User: What surface does this antibody Fv cover on its target, a stress-response A/B barrel domain-containing protein from Corynebacterium?

Target: MIRHVLMIRWKDSFTDDIRSKWVDGLEKLEANIPGLLKLIHGHDILKTEKSWDHVIIADFTSTEAIAVYNTHPLHEAIKPYSLPNAEEIAYVDFELP

Starting design: VH: QVQLVQSGAEVKKPGSSVKVSCKASGGSFNNSKLHWVRQAPGQGLEWMGEILPIFGSADYNQRFKGRVTITADESTSTAYMELSSLRSEDTAVYYCARKSPSDRPGRFAIWGQGTLVTVSS VL: DIVMTQTPLSLSVTPGQPASISCRSSQSLLASDGKNRLHWYLQKPGQSPQLLIYEASNRASGVPDRFSGSGSGTDFTLKISRVEAEDVGVYYCMQMLSDPRTFGQGTKLEIK

In silico complex, binder last:
């Protein structure tokens, strides 16, 4: 089982309207993508100089499930809301016991 | 320490294209925005566009829409700016810029040395 | 587009005297996190621009404390408490709130 952790820092063009659409699409992914076991996300609450703005944590059955997720139509549908509005992205994928 | 090294000066004829490269070293390339800014002789700075290399997503100043293409090659840590249908008004020094690794986004702490593009008949 | 207007466009200053540069934006640069998306750059003769002040008032690494920035919303000021010969160049304000990113016209600082 593999955990994917992704952090985002947004441009100021990531308005409340765009965030609402992105969140709606993001929260549909868990129930509809094969091999995606769990997806949680949230915005940062401490807002320090070192903080990132948002986190996604997703658990997959395998690396093959990550590949399916990355190209899935539901995932592709949310990219127009997030990618043009991201300043910085970092992620890690690691194996769970 | 992060450095941005740009390709050398070019002389071009009107109507042609130029492709300027910007190679990053000494830090992460892929996960932060890289920007292109130009400066005509004796004039101010003009933002041309940006790219987030990890996704290949670029945004452009509409003033250059249809003439500018910004790309990135992750394997060589190199960004490119191509400007087509060149005019004499495109004579400028072209810079790439980005944040320092320790900075919040949006601060152009690191600049390339600049690439002079001269457009003349 | 957010228009950035600098005044004056040119300054001639005796060494040791103060200098002040104004930058006005056509829209507020104050973001929802309470920080102004306004930065100052210095371009010395023959060099690339260098970051001087970020988020209106914070000095970039290595910038002497004789440089200070202030202001919020639409009106911003860069001050040099005592001008030195190495301060010669063109000063630009820049907004990073919205696309396209835009610069002021520049203020050329010269030594008398």

Expert: It covers a strand running from Glu87 to Tyr91, nearby Leu83, and a charged patch including Arg9, Lys11, Asp12, Glu49 and Asp53. Numbering is sequential along each chain, not an antibody scheme. All structures and outcomes here are computed, not measured.

User: Heavy-chain Lys33 pairs backbones with target Glu87, and Ser57 grazes target Leu83. Before I order heavy-chain lysine 33 to arginine with serine 57 to tyrosine, does it hurt binding?

Expert: No, it is predicted to help greatly, and this becomes the working design. Arg33 adds hydrogen bonds to the target backbone at Leu83 and Ala86, while Tyr57 rests against Leu83 and Pro84. Either substitution could explain the gain.

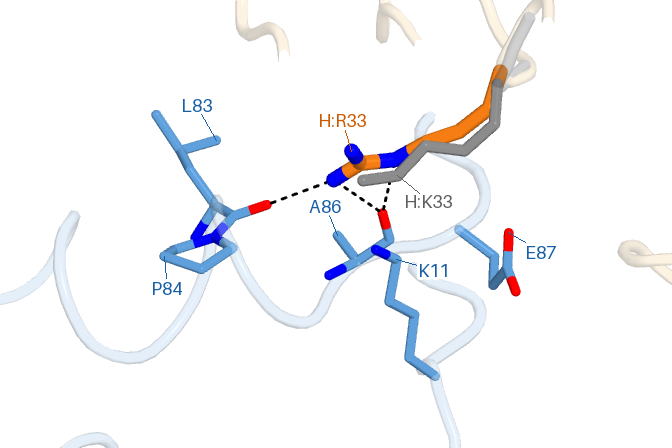
Heavy-chain lysine 33 to arginine, old side chain gray and new orange, with target Leu83, Ala86 and Glu87 in blue. Dashes in these pictures mark polar contacts in a single prediction; the discussion ignores those that don't recur across predictions.

User: What verdict would you give heavy-chain lysine 99 to tyrosine with arginine 107 to asparagine? The originals form salt bridges with target Glu88 and Glu49, respectively.

Expert: Unfavourable; predicted binding goes down. Tyr99 hydrogen-bonds to target Glu87, but that probably cannot repay losing both bridges.

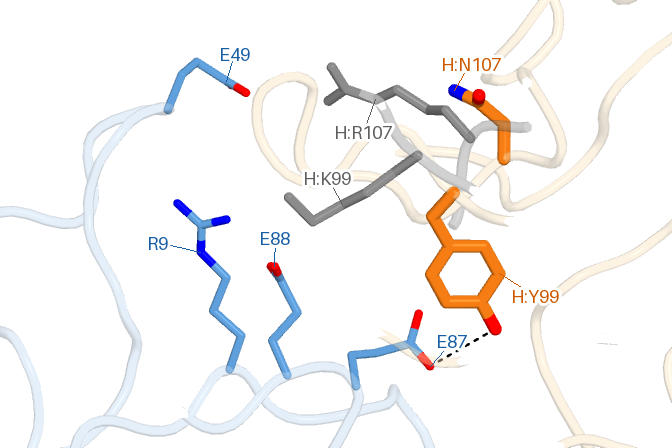
Heavy-chain lysine 99 to tyrosine and arginine 107 to asparagine, with target Glu49, Glu87 and Glu88.

User: Heavy-chain Arg33 holds the target backbone, while Ser100 has no stable contact. Is the variant with arginine 33 to glutamate and serine 100 to threonine going to bind worse?

Expert: Yes, far worse in the prediction, which cannot place the antibody reliably. An acid beside target Glu87 is a plausible cause.

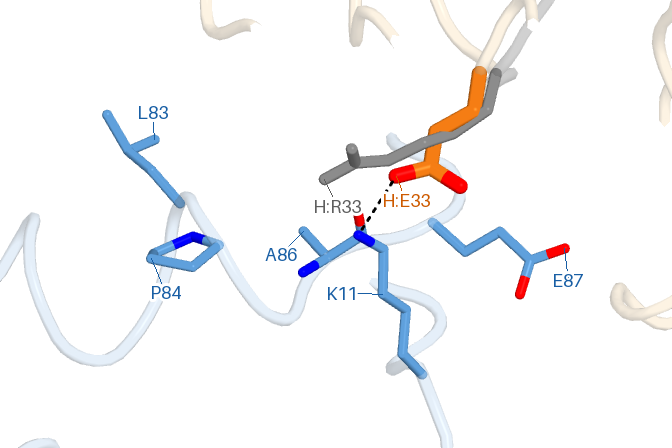
Heavy-chain arginine 33 to glutamate, with target Lys11 and Glu87.

User: Is heavy-chain isoleucine 54 to valine with phenylalanine 108 to leucine bad news? Ile54 touches target Ile89 and Tyr91; Phe108 makes no lasting contact.

Expert: No, good news: predicted binding rises, and both join the working design. Val54 keeps only the Tyr91 contact and Leu108 gains none, so the contacts don't explain the improvement.

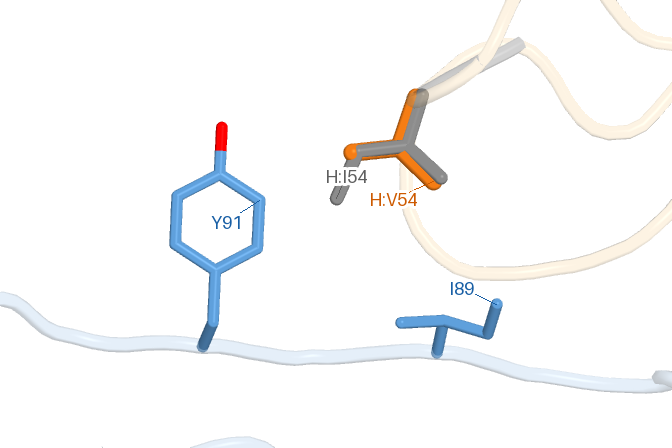
Heavy-chain isoleucine 54 to valine, with target Ile89 and Tyr91.

User: I'm thinking about heavy-chain asparagine 31 to tyrosine with tyrosine 57 to threonine. Asn31 hydrogen-bonds to target Ile89 and touches Ala90; Tyr57 covers Leu83 and Pro84. Worth it?

Expert: Probably not; binding is predicted to fall. Tyr31 reaches target Tyr91 but loses one hydrogen bond to Ile89, and Thr57 only brushes Leu83. The losses seem to outweigh the new contact.

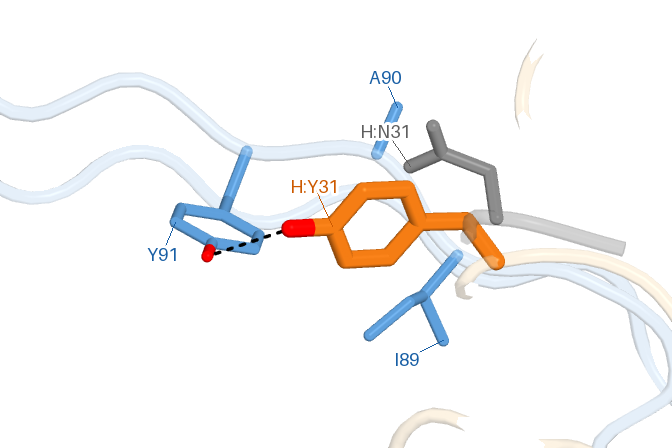
Heavy-chain asparagine 31 to tyrosine, with target Ile89, Ala90 and Tyr91.

User: Does heavy-chain arginine 33 to glutamate with leucine 52 to aspartate hurt binding? Arg33 grips the target backbone, and Leu52 lies against target Ile89.

Expert: Yes, predicted binding suffers badly, and no dependable bound arrangement emerges. Two added acids probably suit this acidic and hydrophobic strand poorly.

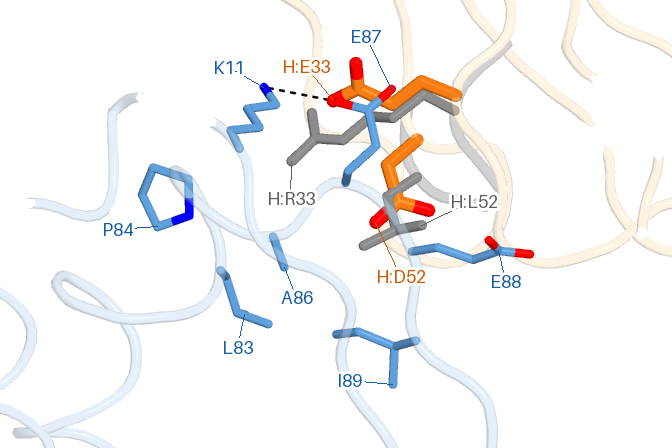
Heavy-chain arginine 33 to glutamate and leucine 52 to aspartate, with target Glu87, Glu88 and Ile89.

User: What is your verdict on heavy-chain asparagine 31 to threonine, at the contact with target Ile89 and Ala90?

Expert: Neutral; computed binding is flat, so Asn31 stays. Thr31 loses a hydrogen bond and the Ala90 contact but preserves backbone pairing with Ile89, which may matter more.

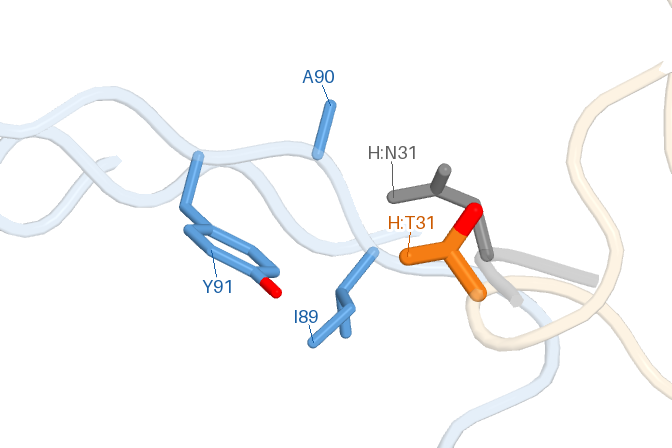
Heavy-chain asparagine 31 to threonine, with target Ile89 and Ala90.

User: Heavy-chain Leu52 sits against target Ile89. Will the leucine 52 to valine variant bind worse?

Expert: Yes, it is predicted to be far worse. Val52 merely skims target Ala86, and heavy-chain Asn31 loses its packing too. Leucine's extra reach appears important.

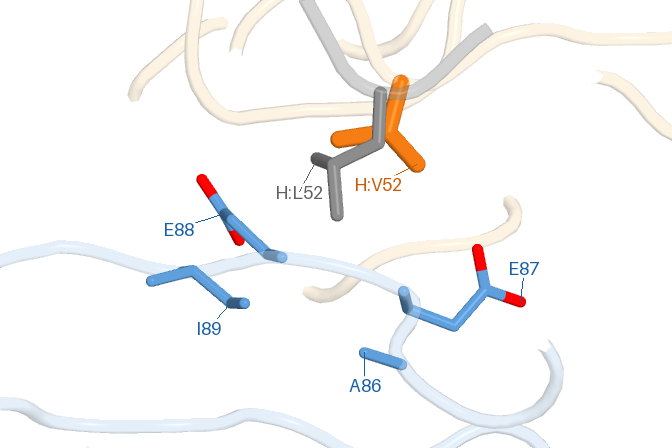
Heavy-chain leucine 52 to valine, with target Ala86 and Ile89.

User: Is heavy-chain proline 105 to aspartate with light-chain leucine 97 to tyrosine bad news? The proline touches target Arg9, Glu87 and Glu88, and the leucine touches Asp12.

Expert: No, the prediction is neutral, and neither is kept. Tyr97 still meets Asp12, while Asp105 hardly reaches Glu87. The contacts leave unclear why the lost packing is tolerated.

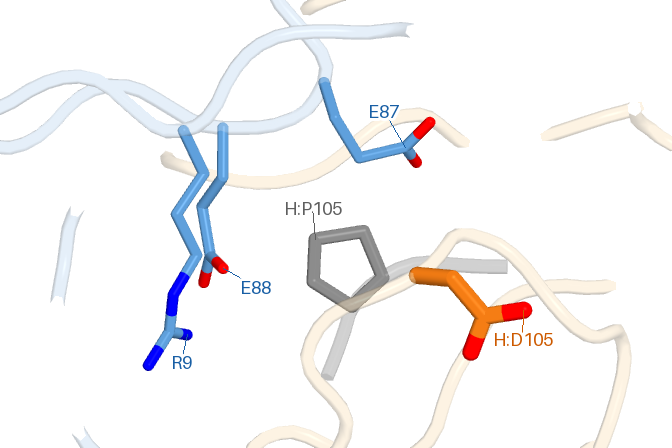
Heavy-chain proline 105 to aspartate, with target Arg9, Glu87 and Glu88.

User: Are heavy-chain arginine 104 to aspartate and light-chain aspartate 99 to glutamate worth it? The arginine bridges to target Asp53 and bonds to Ser51's backbone; the aspartate pairs with target Lys11.

Expert: Probably not; binding is expected to fall. Light-chain Glu99 keeps its bridge, so suspicion falls on heavy-chain Asp104, which loses both interactions and puts negative charge near target Glu49.

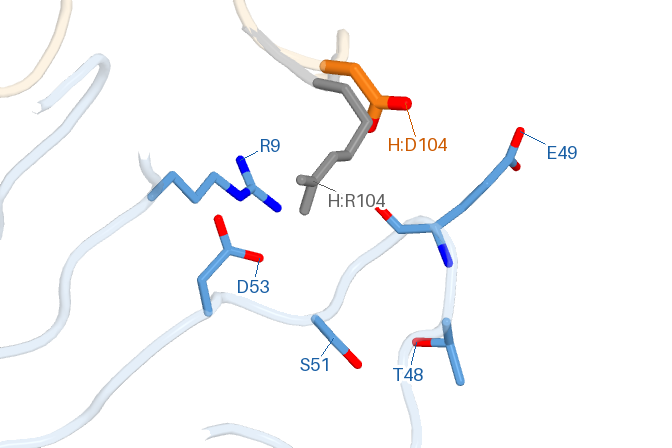
Heavy-chain arginine 104 to aspartate, with target Glu49, Ser51 and Asp53.

User: Before I order light-chain leucine 97 to valine, where leucine touches target Asp12, does it hurt?

Expert: No, it is modelled as essentially neutral, and leucine stays. Valine also reaches Asp12, suggesting that size matters little here.

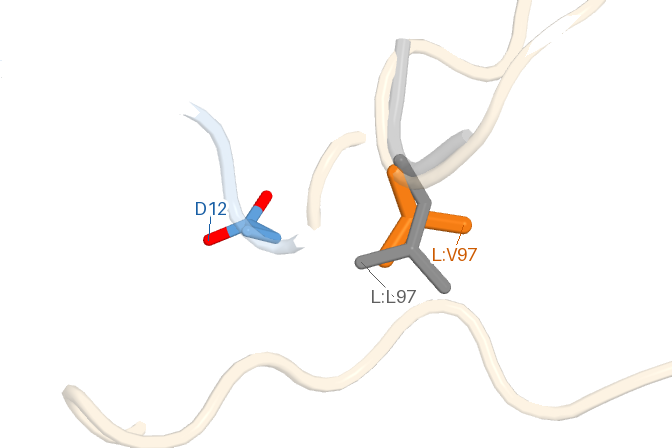
Light-chain leucine 97 to valine, with target Asp12.

User: How would you judge heavy-chain tyrosine 57 to tryptophan with light-chain methionine 96 to asparagine? The tyrosine covers target Leu83 and Pro84; the methionine grazes Asp12.

Expert: Unfavourable; modelled binding drops. Trp57 keeps the same partners, and Asn96 brushes target Asp12 and Glu87. Heavy-chain Asp59 loses its salt bridge to target Lys11, which may contribute.

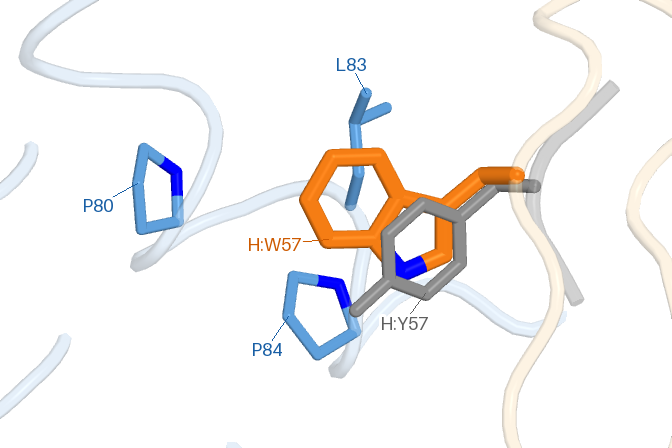
Heavy-chain tyrosine 57 to tryptophan, with target Leu83 and Pro84.

User: Heavy-chain Ser32 hydrogen-bonds to target Glu88, and Arg33 to the adjoining target backbone. Will serine 32 to asparagine with arginine 33 to glutamate bind worse?

Expert: Yes, much worse by prediction. Asn32 touches Glu88 without the hydrogen bond. Glu33 gains a salt bridge to target Lys11, but losing the bonds to Leu83 and Ala86 while facing acidic Glu87 probably costs more.

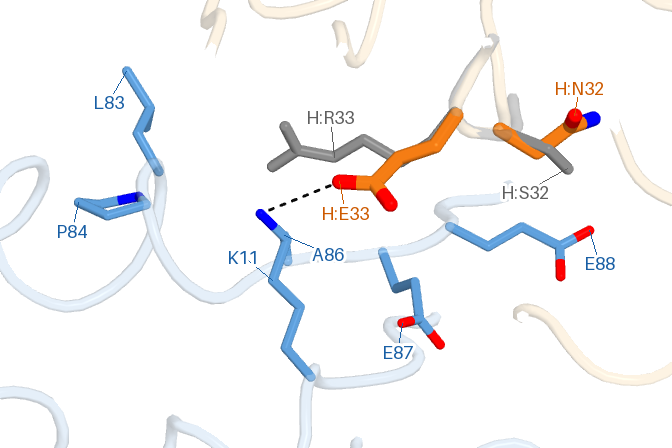
Heavy-chain serine 32 to asparagine and arginine 33 to glutamate, with target Lys11, Glu87 and Glu88.

User: Is heavy-chain lysine 99 to alanine with arginine 104 to lysine bad news? The originals bridge to target Glu88 and Asp53, respectively.

Expert: Yes, predicted binding suffers. Both bridges vanish, and Lys104 only leans on target Glu49. Positive charge alone apparently cannot reproduce arginine's contacts.

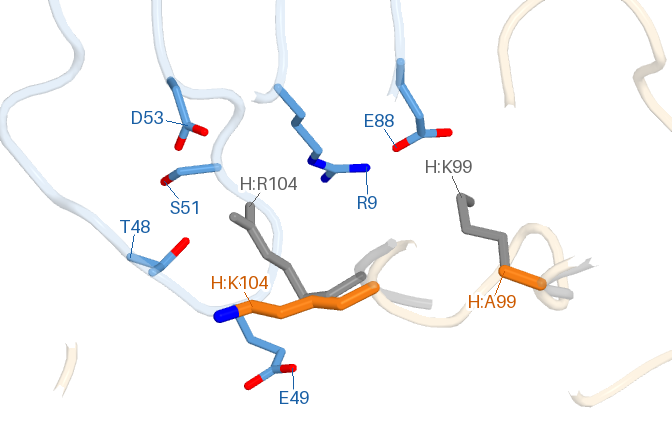
Heavy-chain lysine 99 to alanine and arginine 104 to lysine, with target Glu49, Asp53 and Glu88.

User: I'm considering heavy-chain phenylalanine 55 to valine, where the ring meets target Leu83 and Ile89. Worth it?

Expert: Probably, yes. A gain is predicted, and it enters the working design. Val55 keeps both contacts, and heavy-chain Val54 now reaches Ile89 too, perhaps because a smaller neighbour lets the loop settle closer.

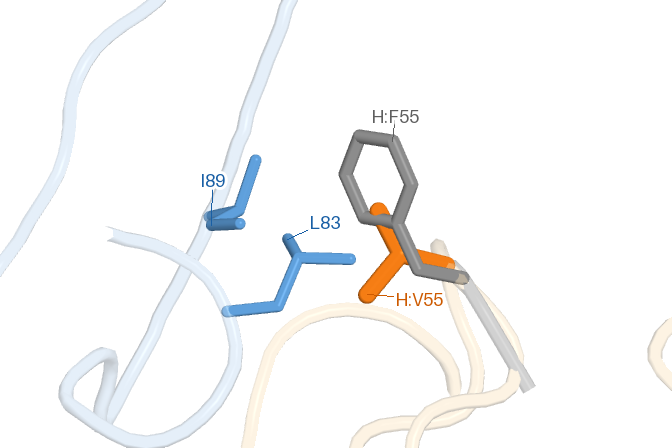
Heavy-chain phenylalanine 55 to valine, with target Leu83 and Ile89.

User: Which design comes out best?

Expert: The one carrying heavy-chain Arg33, Val54, Val55, Tyr57 and Leu108. It is predicted to bind far better than the start, with a confidently modelled interface.

Final design: VH: QVQLVQSGAEVKKPGSSVKVSCKASGGSFNNSRLHWVRQAPGQGLEWMGEILPVVGYADYNQRFKGRVTITADESTSTAYMELSSLRSEDTAVYYCARKSPSDRPGRLAIWGQGTLVTVSS VL: DIVMTQTPLSLSVTPGQPASISCRSSQSLLASDGKNRLHWYLQKPGQSPQLLIYEASNRASGVPDRFSGSGSGTDFTLKISRVEAEDVGVYYCMQMLSDPRTFGQGTKLEIK

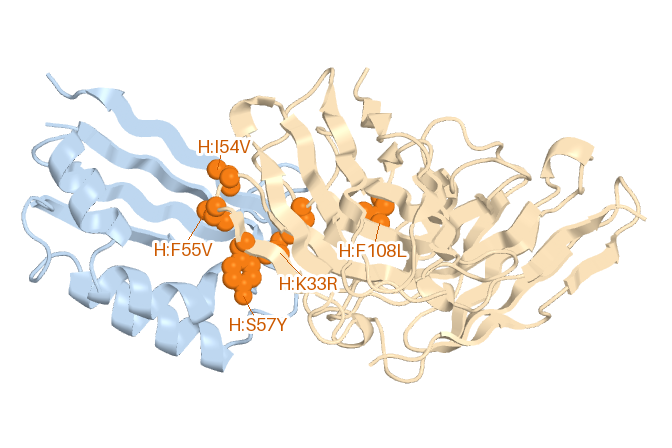
The final complex, target pale blue and binder pale orange, with substituted side chains as orange spheres.

User: What does this target want from a binder?

Expert: The predictions favour backbone pairing from heavy-chain positions 31 and 33 to target Ile89 and Glu87, with arginine at 33 adding hydrogen bonds. Over target Leu83, Pro84, Ile89 and Tyr91, they favour heavy-chain leucine at 52, compact valines at 54 and 55, and tyrosine at 57. Of those side-chain preferences, only 52 and 55 rest on single substitutions.

They also favour keeping the salt bridges from heavy-chain Lys99, Arg104 and Asp59 to target Glu88, Asp53 and Lys11, while light-chain position 97 tolerates different sizes. They argue against shortening heavy-chain Leu52 and, judging from paired substitutions, against acids at heavy-chain 33, 52 or 104.